# Designing an antibody Fv against SdhE

Our target is the FAD assembly factor SdhE, from Neisseriales.

Target sequence: MTSYDPIELKRIRWRSRRGLLELDLVLEKFFAGPFDQLAPAEIEAYRRVLDLPDTDFLDIVNGKADLEDPEEMAIIAILRSL

Starting Fv, numbered sequentially along each chain: VH: QVQLQESGPGLVKPSETLSLTCTVSGFSINDYLKHWVRQAPGKGLEWLGVIHHSGATEYNTPFTSRLTISVDTSKNQFSLKLSSVTAADTAVYYCARSEHFYLLHWGQGTLVTVSS VL: EIVLTQSPDFQSVTPKEKVTITCRASQSIGTKLHWYQQKPDQSPKLLIKHASTLQSGIPSRFSGSGSGTDFTLTINSLEAEDAATYYCQQDLDPEYTFGQGTKLEIK

In silico complex, binder last:
């Protein structure tokens, strides 16, 4: 964790509050433990996932579609397990 | 049909608390990020703060000691309280809802004048 | 704090001309920049989201471009009803900021 920029971590936490309840409940579980286990490259992949529109993000978390990038899909796999 | 409507007193005395309510329809107050933005006469837009349905808030730094934003889920409303007002707080106050962080839906605005 | 500086502050324009408004951010904000139009006595209206995506219902004469620190709103062929004040806004940080505004007037 100490190798990832603290300012970017604050922005990631901000952008994880989407306002879509079903999605926010999954992200709350993610921040309750799993996020803290991420390596810096995995944190960066999550940051890119946060650029998805809310409905696309929720659809992907619910398994209705996949992302192409394997690093981002590794994050999605974690989110789907929660 | 998403709608937001500000309500509250149009005149507030200096040193008192400005209190506004935004009534929403077409969506649940338990969803989306909800914002307050103001605009002094003839001036630009000034963001005041945001509330998440969990109760979590973020405030514009100059206002952190005076500003409270809260939600009343039973009435489908969220509110603004700004304490210790001065003439500098005279403005049109807007409530708004963001989607993917941009401010898409706005109330019509309500003018609050701070005067003796 | 992320400061957004718009240019120009005011512009008097002739219908049918191309109008360009700029917004410069004090640090890189990626594409987390949105444009709003505000007519007198009205609420702001979203025009462009995420730097370049046109909002539904907005005329195609409006376009946005840029990333990082330099952003542009373009009105390709100005109409009389486009006389308004235009604001950029960033959401990279929780503390949203707006540019100071650019007022367009019709000659």
């Amino acid at each position: 964790m100490t190798s990832y920029d603290p300012i970017e971590l604050k922005r990631i936490r901000w952008r994880s509050r989407r306002g879509l309840l079903e999605l926010d409940l999954v992200l709350e579980k993610f921040f309750a433990g799993p996020f803290d286990q991420l390596a810096p490259a995995e944190i960066e992949a999550y940051r890119r996932v946060l650029d998805l529109p809310d409905t696309d993000f929720l659809d992907i978390v619910n398994g209705k579609a996949d992302l192409e990038d394997p690093e981002e899909m590794a994050i999605i796999a974690i989110l789907r397990s929660l | 049909q998403v709608q937001l409507q500000e309500s509250g007193p149009g005149l507030v005395k200096p040193s008192e608390t400005l209190s506004l309510t935004c009534t929403v329809s077409g969506f649940s107050i338990n969803d989306y990020l909800k914002h307050w933005v103001r605009q002094a006469p003839g001036k630009g837009l000034e963001w005041l703060g945001v509330i998440h349905h969990s109760g979590a808030t973020e405030y514009n730094t100059p206002f952190t000691s005076r500003l409270t934003i809260s939600v009343d889920t039973s009435k489908n409303q969220f509110s603004l309280k700004l304490s210790s007002v001065t003439a500098a707080d005279t403005a049109v106050y807007y409530c708004a809802r963001s989607e993917h962080f941009y401010l898409l839906h706005w109330g019509q605005g309500t003018l609050v004048t701070v005067s003796s | 704090e992320i400061v957004l500086t718009q240019s120009p502050d005011f512009q008097s324009v002739t219908p049918k001309e191309k109008v360009t408004i700029t917004c410069r951010a004090s640090q890189s904000i990626g594409t987390k920049l949105h444009w709003y139009q505000q007519k007198p006595d009205q609420s702001p209206k979203l025009l462009i989201k995420h730097a370049s995506t046109l909002q539904s219902g907005i005329p195609s004469r409006f376009s946005g471009s840029g990333s990082g620190t330099d952003f542009t709103l373009t009105i390709n062929s100005l109409e009389a009803e486009d006389a308004a004040t235009y604001y950029c806004q960033q959401d990279l940080d929780p503390e949203y900021t707006f540019g100071q505004g650019t007022k367009l007037e019709i000659k």

Every structure and binding outcome we discuss comes from computational prediction, and none has been measured.

## 1. Heavy N30T and D31E

We begin in CDR-H1 with heavy N30T and D31E, a pair predicted to be beneficial. Heavy Asn30 grazes target Leu21, whereas threonine makes no lasting contact. Heavy Glu31, like the aspartate before it, only brushes target Gly19 and Leu21. Farther off, heavy Glu58 gains a salt bridge to target Arg17. That may help, but we cannot credit either substitution alone. Both go into our baseline, the best design so far.

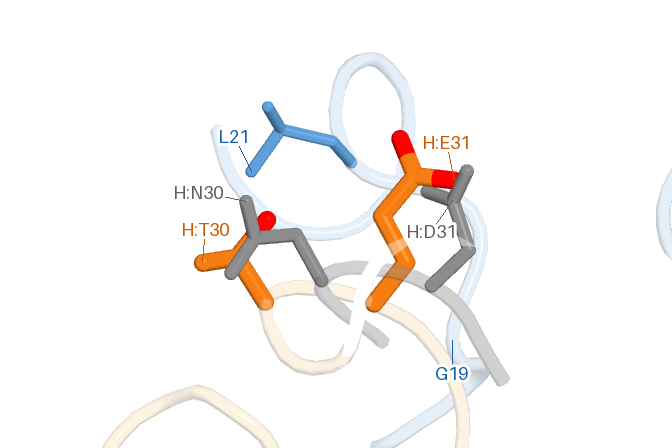
Heavy D31E and N30T near target Gly19 and Leu21, with old side chains in gray, new ones in orange and target residues in blue. Each close-up shows one of several predicted models, with close polar atoms joined by dashes; a bond that most other predictions lack is treated as absent in the text.

## 2. Light P94L

Next comes light P94L, in CDR-L3, and it ranks worse than the baseline. Proline and leucine both rest against target Trp14, so the contacts do not explain the difference. Perhaps leucine is too long here, or holds the loop less firmly. We keep proline.

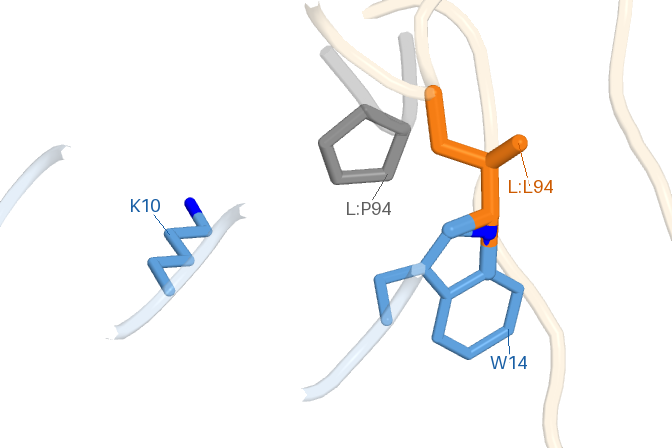
Light P94L beside target Lys10 and Trp14.

## 3. Light D91A

In the same loop, light D91A is predicted to destabilize the complex. Light Asp91 forms a salt bridge with target Arg15, while its backbone hydrogen-bonds to target Trp14 and Arg15. Alanine retains only the backbone bond to Arg15. Elsewhere, heavy Phe101 loses touch with target Trp14, and heavy Glu58 loses its salt bridge. The likeliest cost is depriving an arginine of its negative partner.

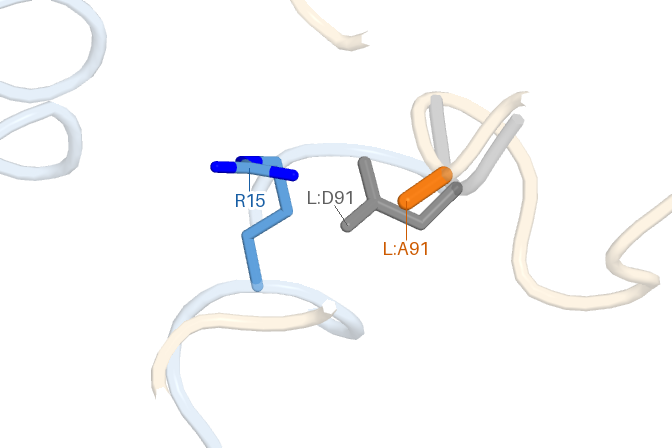
Light D91A with target Arg15.

## 4. Heavy F101W and light Y96D

Now we pair heavy F101W in CDR-H3 with light Y96D in CDR-L3, and the variant ranks worse. Heavy Phe101 lies against target Trp14, Arg15 and Arg18; tryptophan keeps only the arginines. Light Tyr96 also leans on target Trp14, whereas aspartate has no stable contact. The target's indole thus loses aromatic neighbors from both chains. That is a plausible cause, though we cannot separate the substitutions.

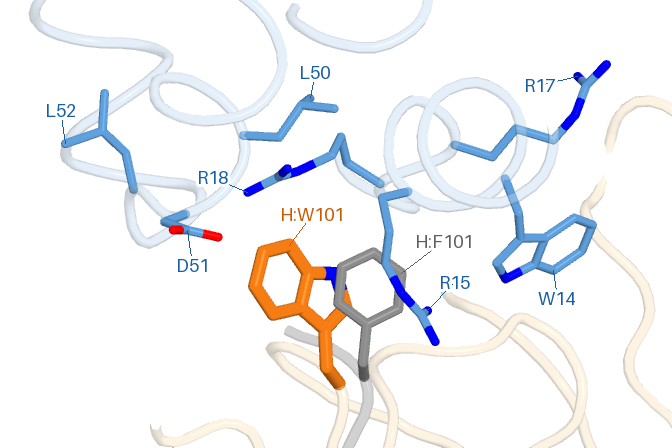
Heavy F101W among target residues including Trp14, Arg15 and Arg18.

## 5. Light Q27I and K32R

In CDR-L1, light Q27I and K32R are together predicted to be deleterious. Light Gln27 hydrogen-bonds to target Arg11, which the nonpolar isoleucine merely skims. Light Arg32 behaves much as lysine does, forming a salt bridge with target Asp51 while lying against the like-charged target Arg15. The missing hydrogen bond is the visible suspect, but the bulkier arginine could contribute too.

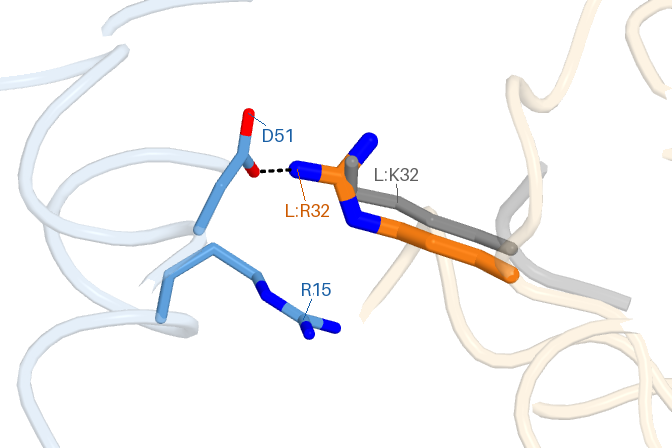
Light K32R with target Arg15 and Asp51.

## 6. Heavy E31A and H52R

Combining heavy E31A in CDR-H1 with H52R in CDR-H2 is predicted to destabilize the complex. Alanine gives up only faint contacts with target Gly19 and Leu21. Heavy His52 sits against target Arg17 and hydrogen-bonds to target Asp24. Arginine loses that bond and puts a positive charge beside Arg17. Heavy His53 also loses its bond to Asp24, and the heavy Glu58 salt bridge goes. Repulsion may be unsettling this polar patch, although neither substitution is tested alone.

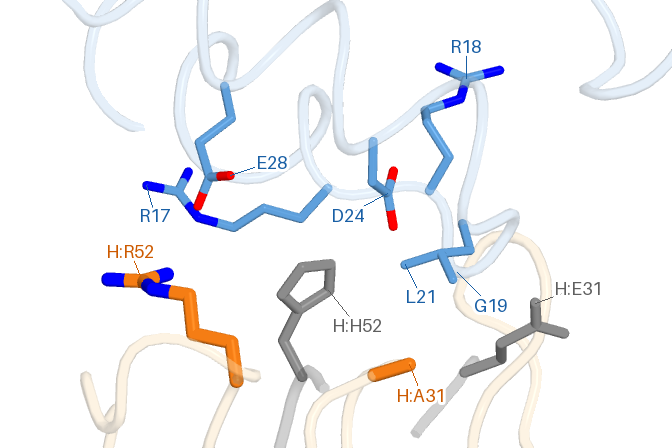
Heavy H52R and E31A with target residues including Arg17, Gly19, Leu21 and Asp24.

## 7. Light D91G

Back in CDR-L3, light D91G ranks worse than the baseline. Like alanine, glycine keeps the backbone hydrogen bond to target Arg15 but loses the salt bridge and the bond to target Trp14. Two uncharged replacements now agree, suggesting that the carboxylate matters.

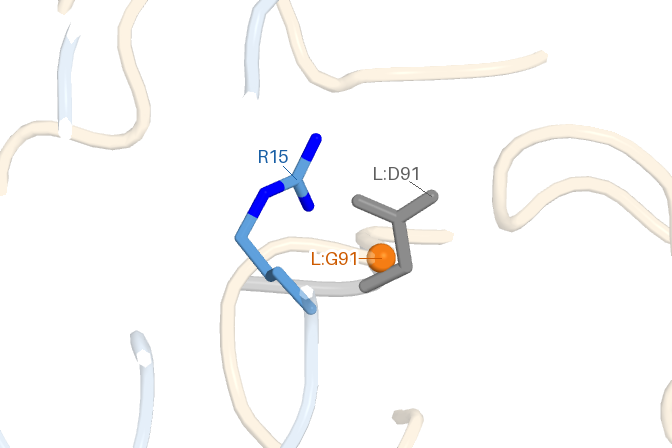
Light D91G next to target Arg15.

## 8. Heavy Y32T

Heavy Y32T, in CDR-H1, is predicted to be deleterious. The backbone of heavy Tyr32 hydrogen-bonds to the backbone of target Gly19. With threonine only a glancing contact remains, and heavy His100 stops resting on target Leu52. How can a side chain break a backbone bond? Threonine branches close to the main chain, so it may favor a different loop shape.

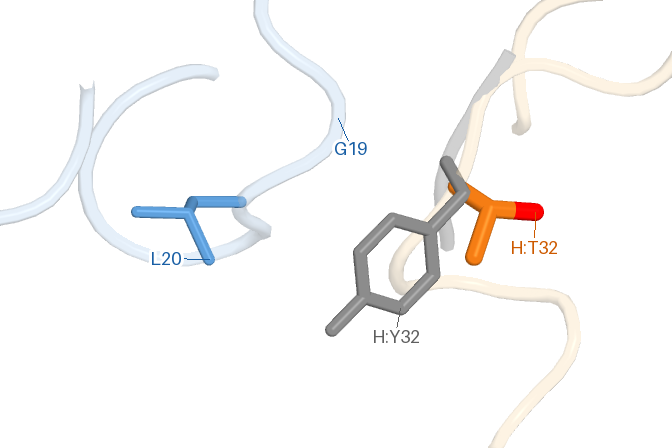
Heavy Y32T near target Gly19 and Leu20.

## 9. Heavy H100G

Turning to CDR-H3, we find that heavy H100G is predicted to be neutral. Histidine hydrogen-bonds to the backbone of target Leu52 and lies against Leu52 and Pro53. Glycine only grazes target Asp54, and the heavy Glu58 salt bridge disappears as well. The contacts do not explain why this costs so little; they may be worth less than they look. The baseline keeps histidine.

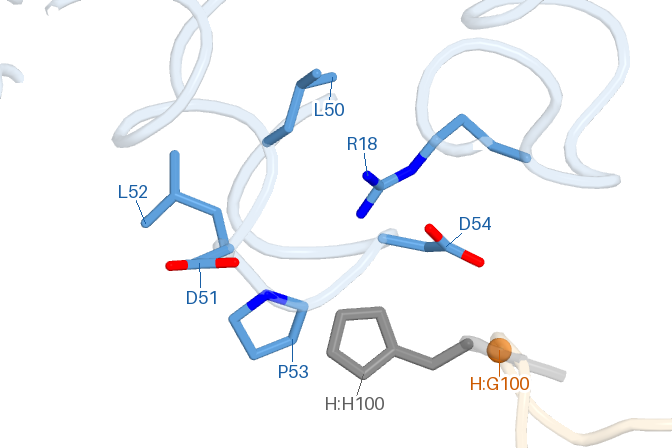
Heavy H100G with target residues including Leu52, Pro53 and Asp54.

## 10. Heavy E31R and light P94E

The variant carrying heavy E31R and light P94E ranks worse. Heavy Arg31 stays at the fringe, brushing target Gly19, Leu21 and now Leu20. Light Glu94 keeps the contact with target Trp14 and adds a salt bridge to target Lys10. These gains leave the outcome unexplained. Either the charge reversal in CDR-H1 or a long, charged side chain beside the indole might be responsible.

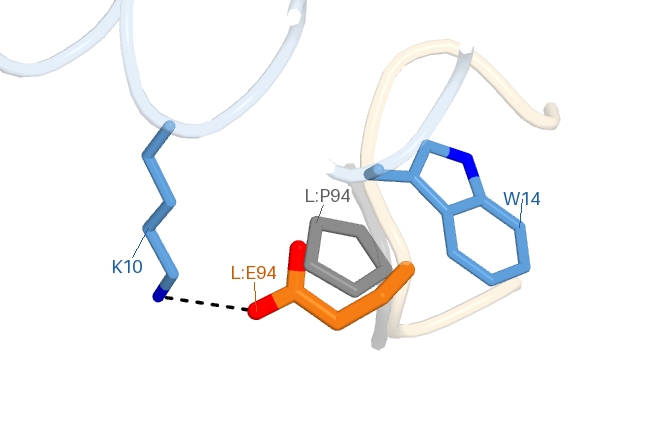
Light P94E with target Lys10 and Trp14.

## 11. Light P94V

Light P94V ranks about level with the baseline. Valine lies against target Trp14, just as proline does. Recall that leucine keeps this contact yet ranks worse: we can infer that compactness matters more here than the proline ring itself. With nothing gained, proline stays.

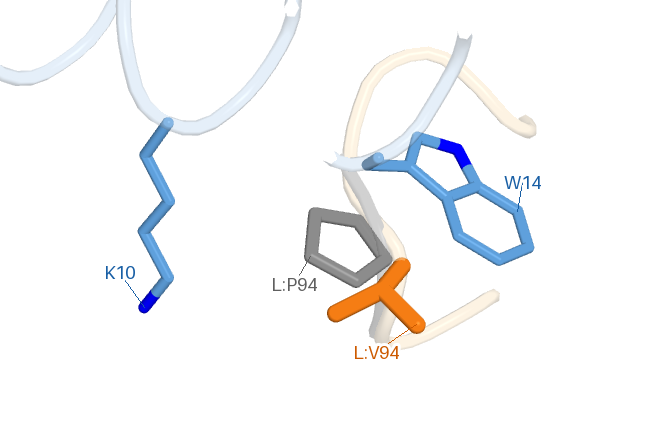
Light P94V alongside target Lys10 and Trp14.

## 12. Heavy H52L

In CDR-H2, heavy H52L is predicted to be neutral. Leucine still meets target Arg17 but cannot hydrogen-bond to target Asp24. Heavy Val50 loses contact with target Trp14, while heavy Tyr32 gains contact with target Leu20 and the heavy His100 backbone bonds to target Asp54. So the bond from heavy His52 seems dispensable, which fits charge or bulk being the trouble with arginine in variant 6. We retain histidine.

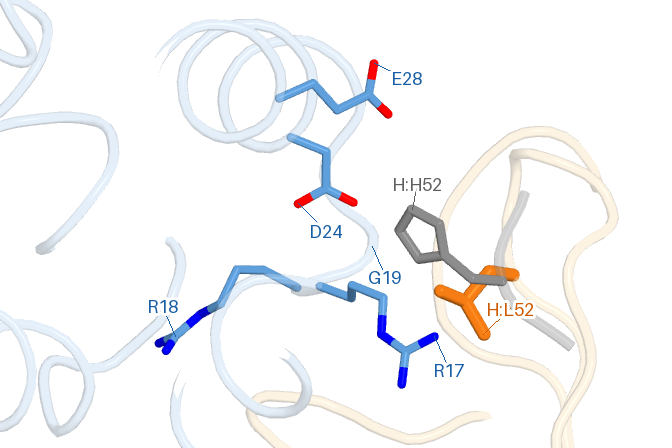
Heavy H52L among target residues including Arg17 and Asp24.

## 13. Heavy F101P

Heavy F101P, in CDR-H3, is predicted to destabilize the complex. Phenylalanine offers a flat ring to target Trp14, Arg15 and Arg18, a good match for indole and guanidinium groups. Proline holds none of these contacts, and neighboring heavy His100 lets go of target Leu52. We are probably paying for both lost aromatic surface and a reshaped loop.

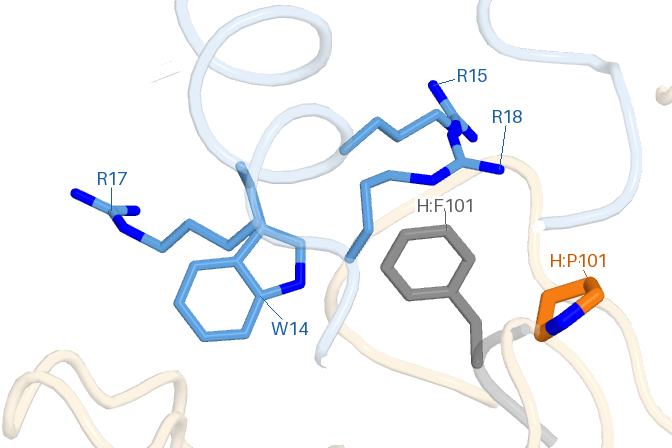
Heavy F101P with target Trp14, Arg15, Arg17 and Arg18.

## 14. Heavy L104E

Farther along CDR-H3, heavy L104E is predicted to be deleterious. Neither side chain consistently reaches the target. Even so, heavy His100 loses its hold on target Leu52, and heavy Glu58 loses its salt bridge. Similar losses are tolerated in variant 9, so they are a poor explanation. A charge replacing leucine may instead disturb the packing that supports the loop.

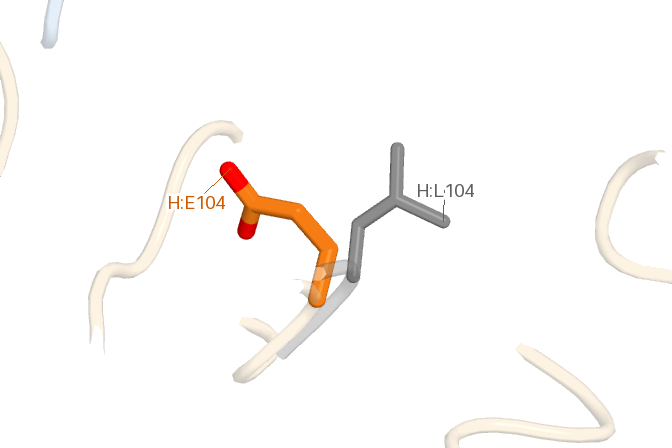
Heavy L104E, with no target residue near enough to draw.

## 15. Heavy S98Q

Heavy S98Q, also in CDR-H3, is predicted to stabilize the complex. Neither serine nor glutamine makes lasting target contact, so the effect appears indirect. Heavy Leu33 now meets target Arg18, heavy Ala56 meets target Arg17, and heavy Glu58 trades its salt bridge for contact with target Trp14. Heavy His100 releases target Leu52.

Most of these shifts also occur in variants that rank worse. The distinctive one is at heavy Leu33, which hints that glutamine helps position the neighboring loop. S98Q joins the baseline.

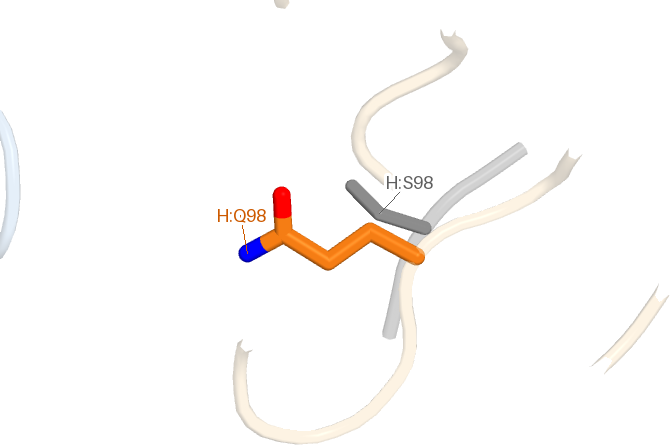
Heavy S98Q, with no target residue within drawing range.

## 16. Heavy Y32G

On this new baseline, heavy Y32G ranks better. Glycine preserves the backbone hydrogen bond to target Gly19 that threonine loses. Heavy His100 regains its packing and hydrogen bond with target Leu52, giving up a bond to the backbone of target Asp54. The tyrosine ring appears unnecessary, and glycine's flexibility may let CDR-H1 settle more comfortably. We carry Y32G forward.

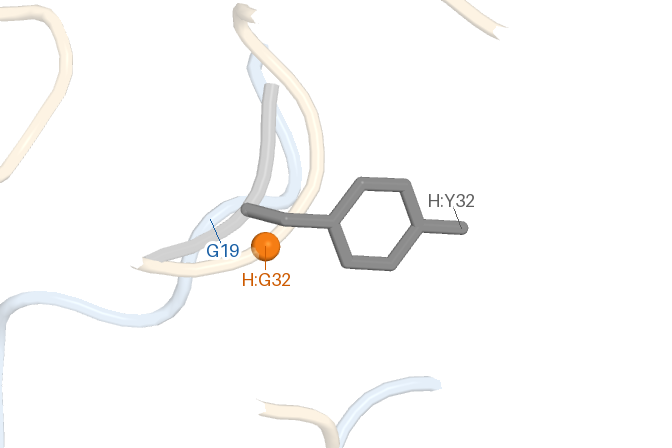
Heavy Y32G beside target Gly19.

## 17. Light K32Y

In CDR-L1, light K32Y is predicted to be deleterious. Lysine forms a salt bridge with target Asp51, despite sitting near target Arg15 and Arg47. Tyrosine removes that crowding of positive charges, rests against Arg15 and Asp51, and hydrogen-bonds to Arg47 and Asp51. However, the salt bridge is gone, and heavy Ala56 loses contact with target Trp14. The new bonds apparently do not repay the lost charge pair or the added bulk, so lysine stays.

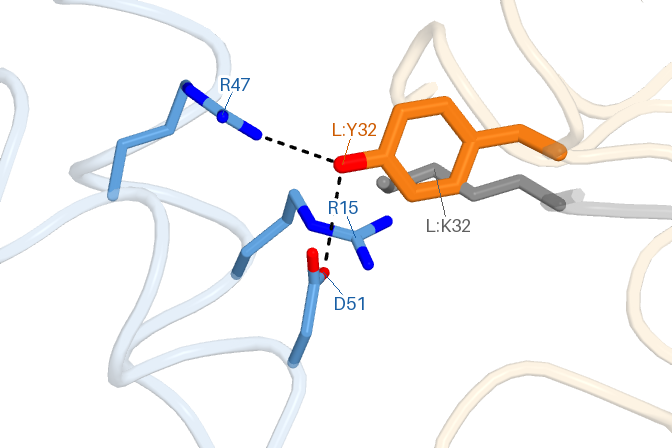
Light K32Y with target Arg15, Arg47 and Asp51.

## What SdhE wants from a binder

Our best design is variant 16, which carries heavy N30T, D31E, Y32G and S98Q. It ranks far better than the start, and its interface is predicted with confidence.

Final design: VH: QVQLQESGPGLVKPSETLSLTCTVSGFSITEGLKHWVRQAPGKGLEWLGVIHHSGATEYNTPFTSRLTISVDTSKNQFSLKLSSVTAADTAVYYCARQEHFYLLHWGQGTLVTVSS VL: EIVLTQSPDFQSVTPKEKVTITCRASQSIGTKLHWYQQKPDQSPKLLIKHASTLQSGIPSRFSGSGSGTDFTLTINSLEAEDAATYYCQQDLDPEYTFGQGTKLEIK

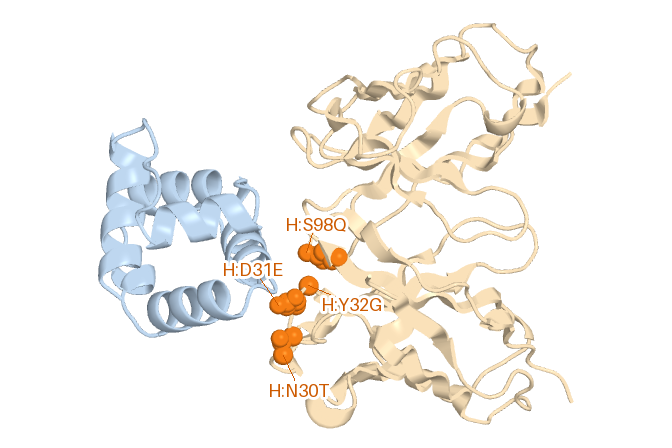
The whole final complex, with the target in pale blue, the binder in pale orange and side chains that differ from the start as orange spheres.

So what should we take away? Around target Trp14, Arg15 and Arg18, the predictions favor nonpolar packing, with phenylalanine at heavy 101 and a compact proline or valine at light 94. They also favor complementary charges: light Asp91 for target Arg15, and light Lys32 for target Asp51. Light Gln27 and Asp93 engage target Arg11, though neither is tested alone.

In CDR-H1, they favor keeping the backbone bond to target Gly19, with glycine the best residue tried at heavy 32. Away from direct contact, they prefer glutamine to serine at heavy 98, and leucine to glutamate at heavy 104. Heavy 52 tolerates leucine, and heavy 100 tolerates glycine.

The predictions disfavor removing the charge at light 91, and placing tyrosine at light 32, leucine at light 94, threonine at heavy 32 or proline at heavy 101. Less certainly, because the evidence comes from paired substitutions, they discourage a positive charge beside target Arg17 and the loss of aromatic neighbors around target Trp14.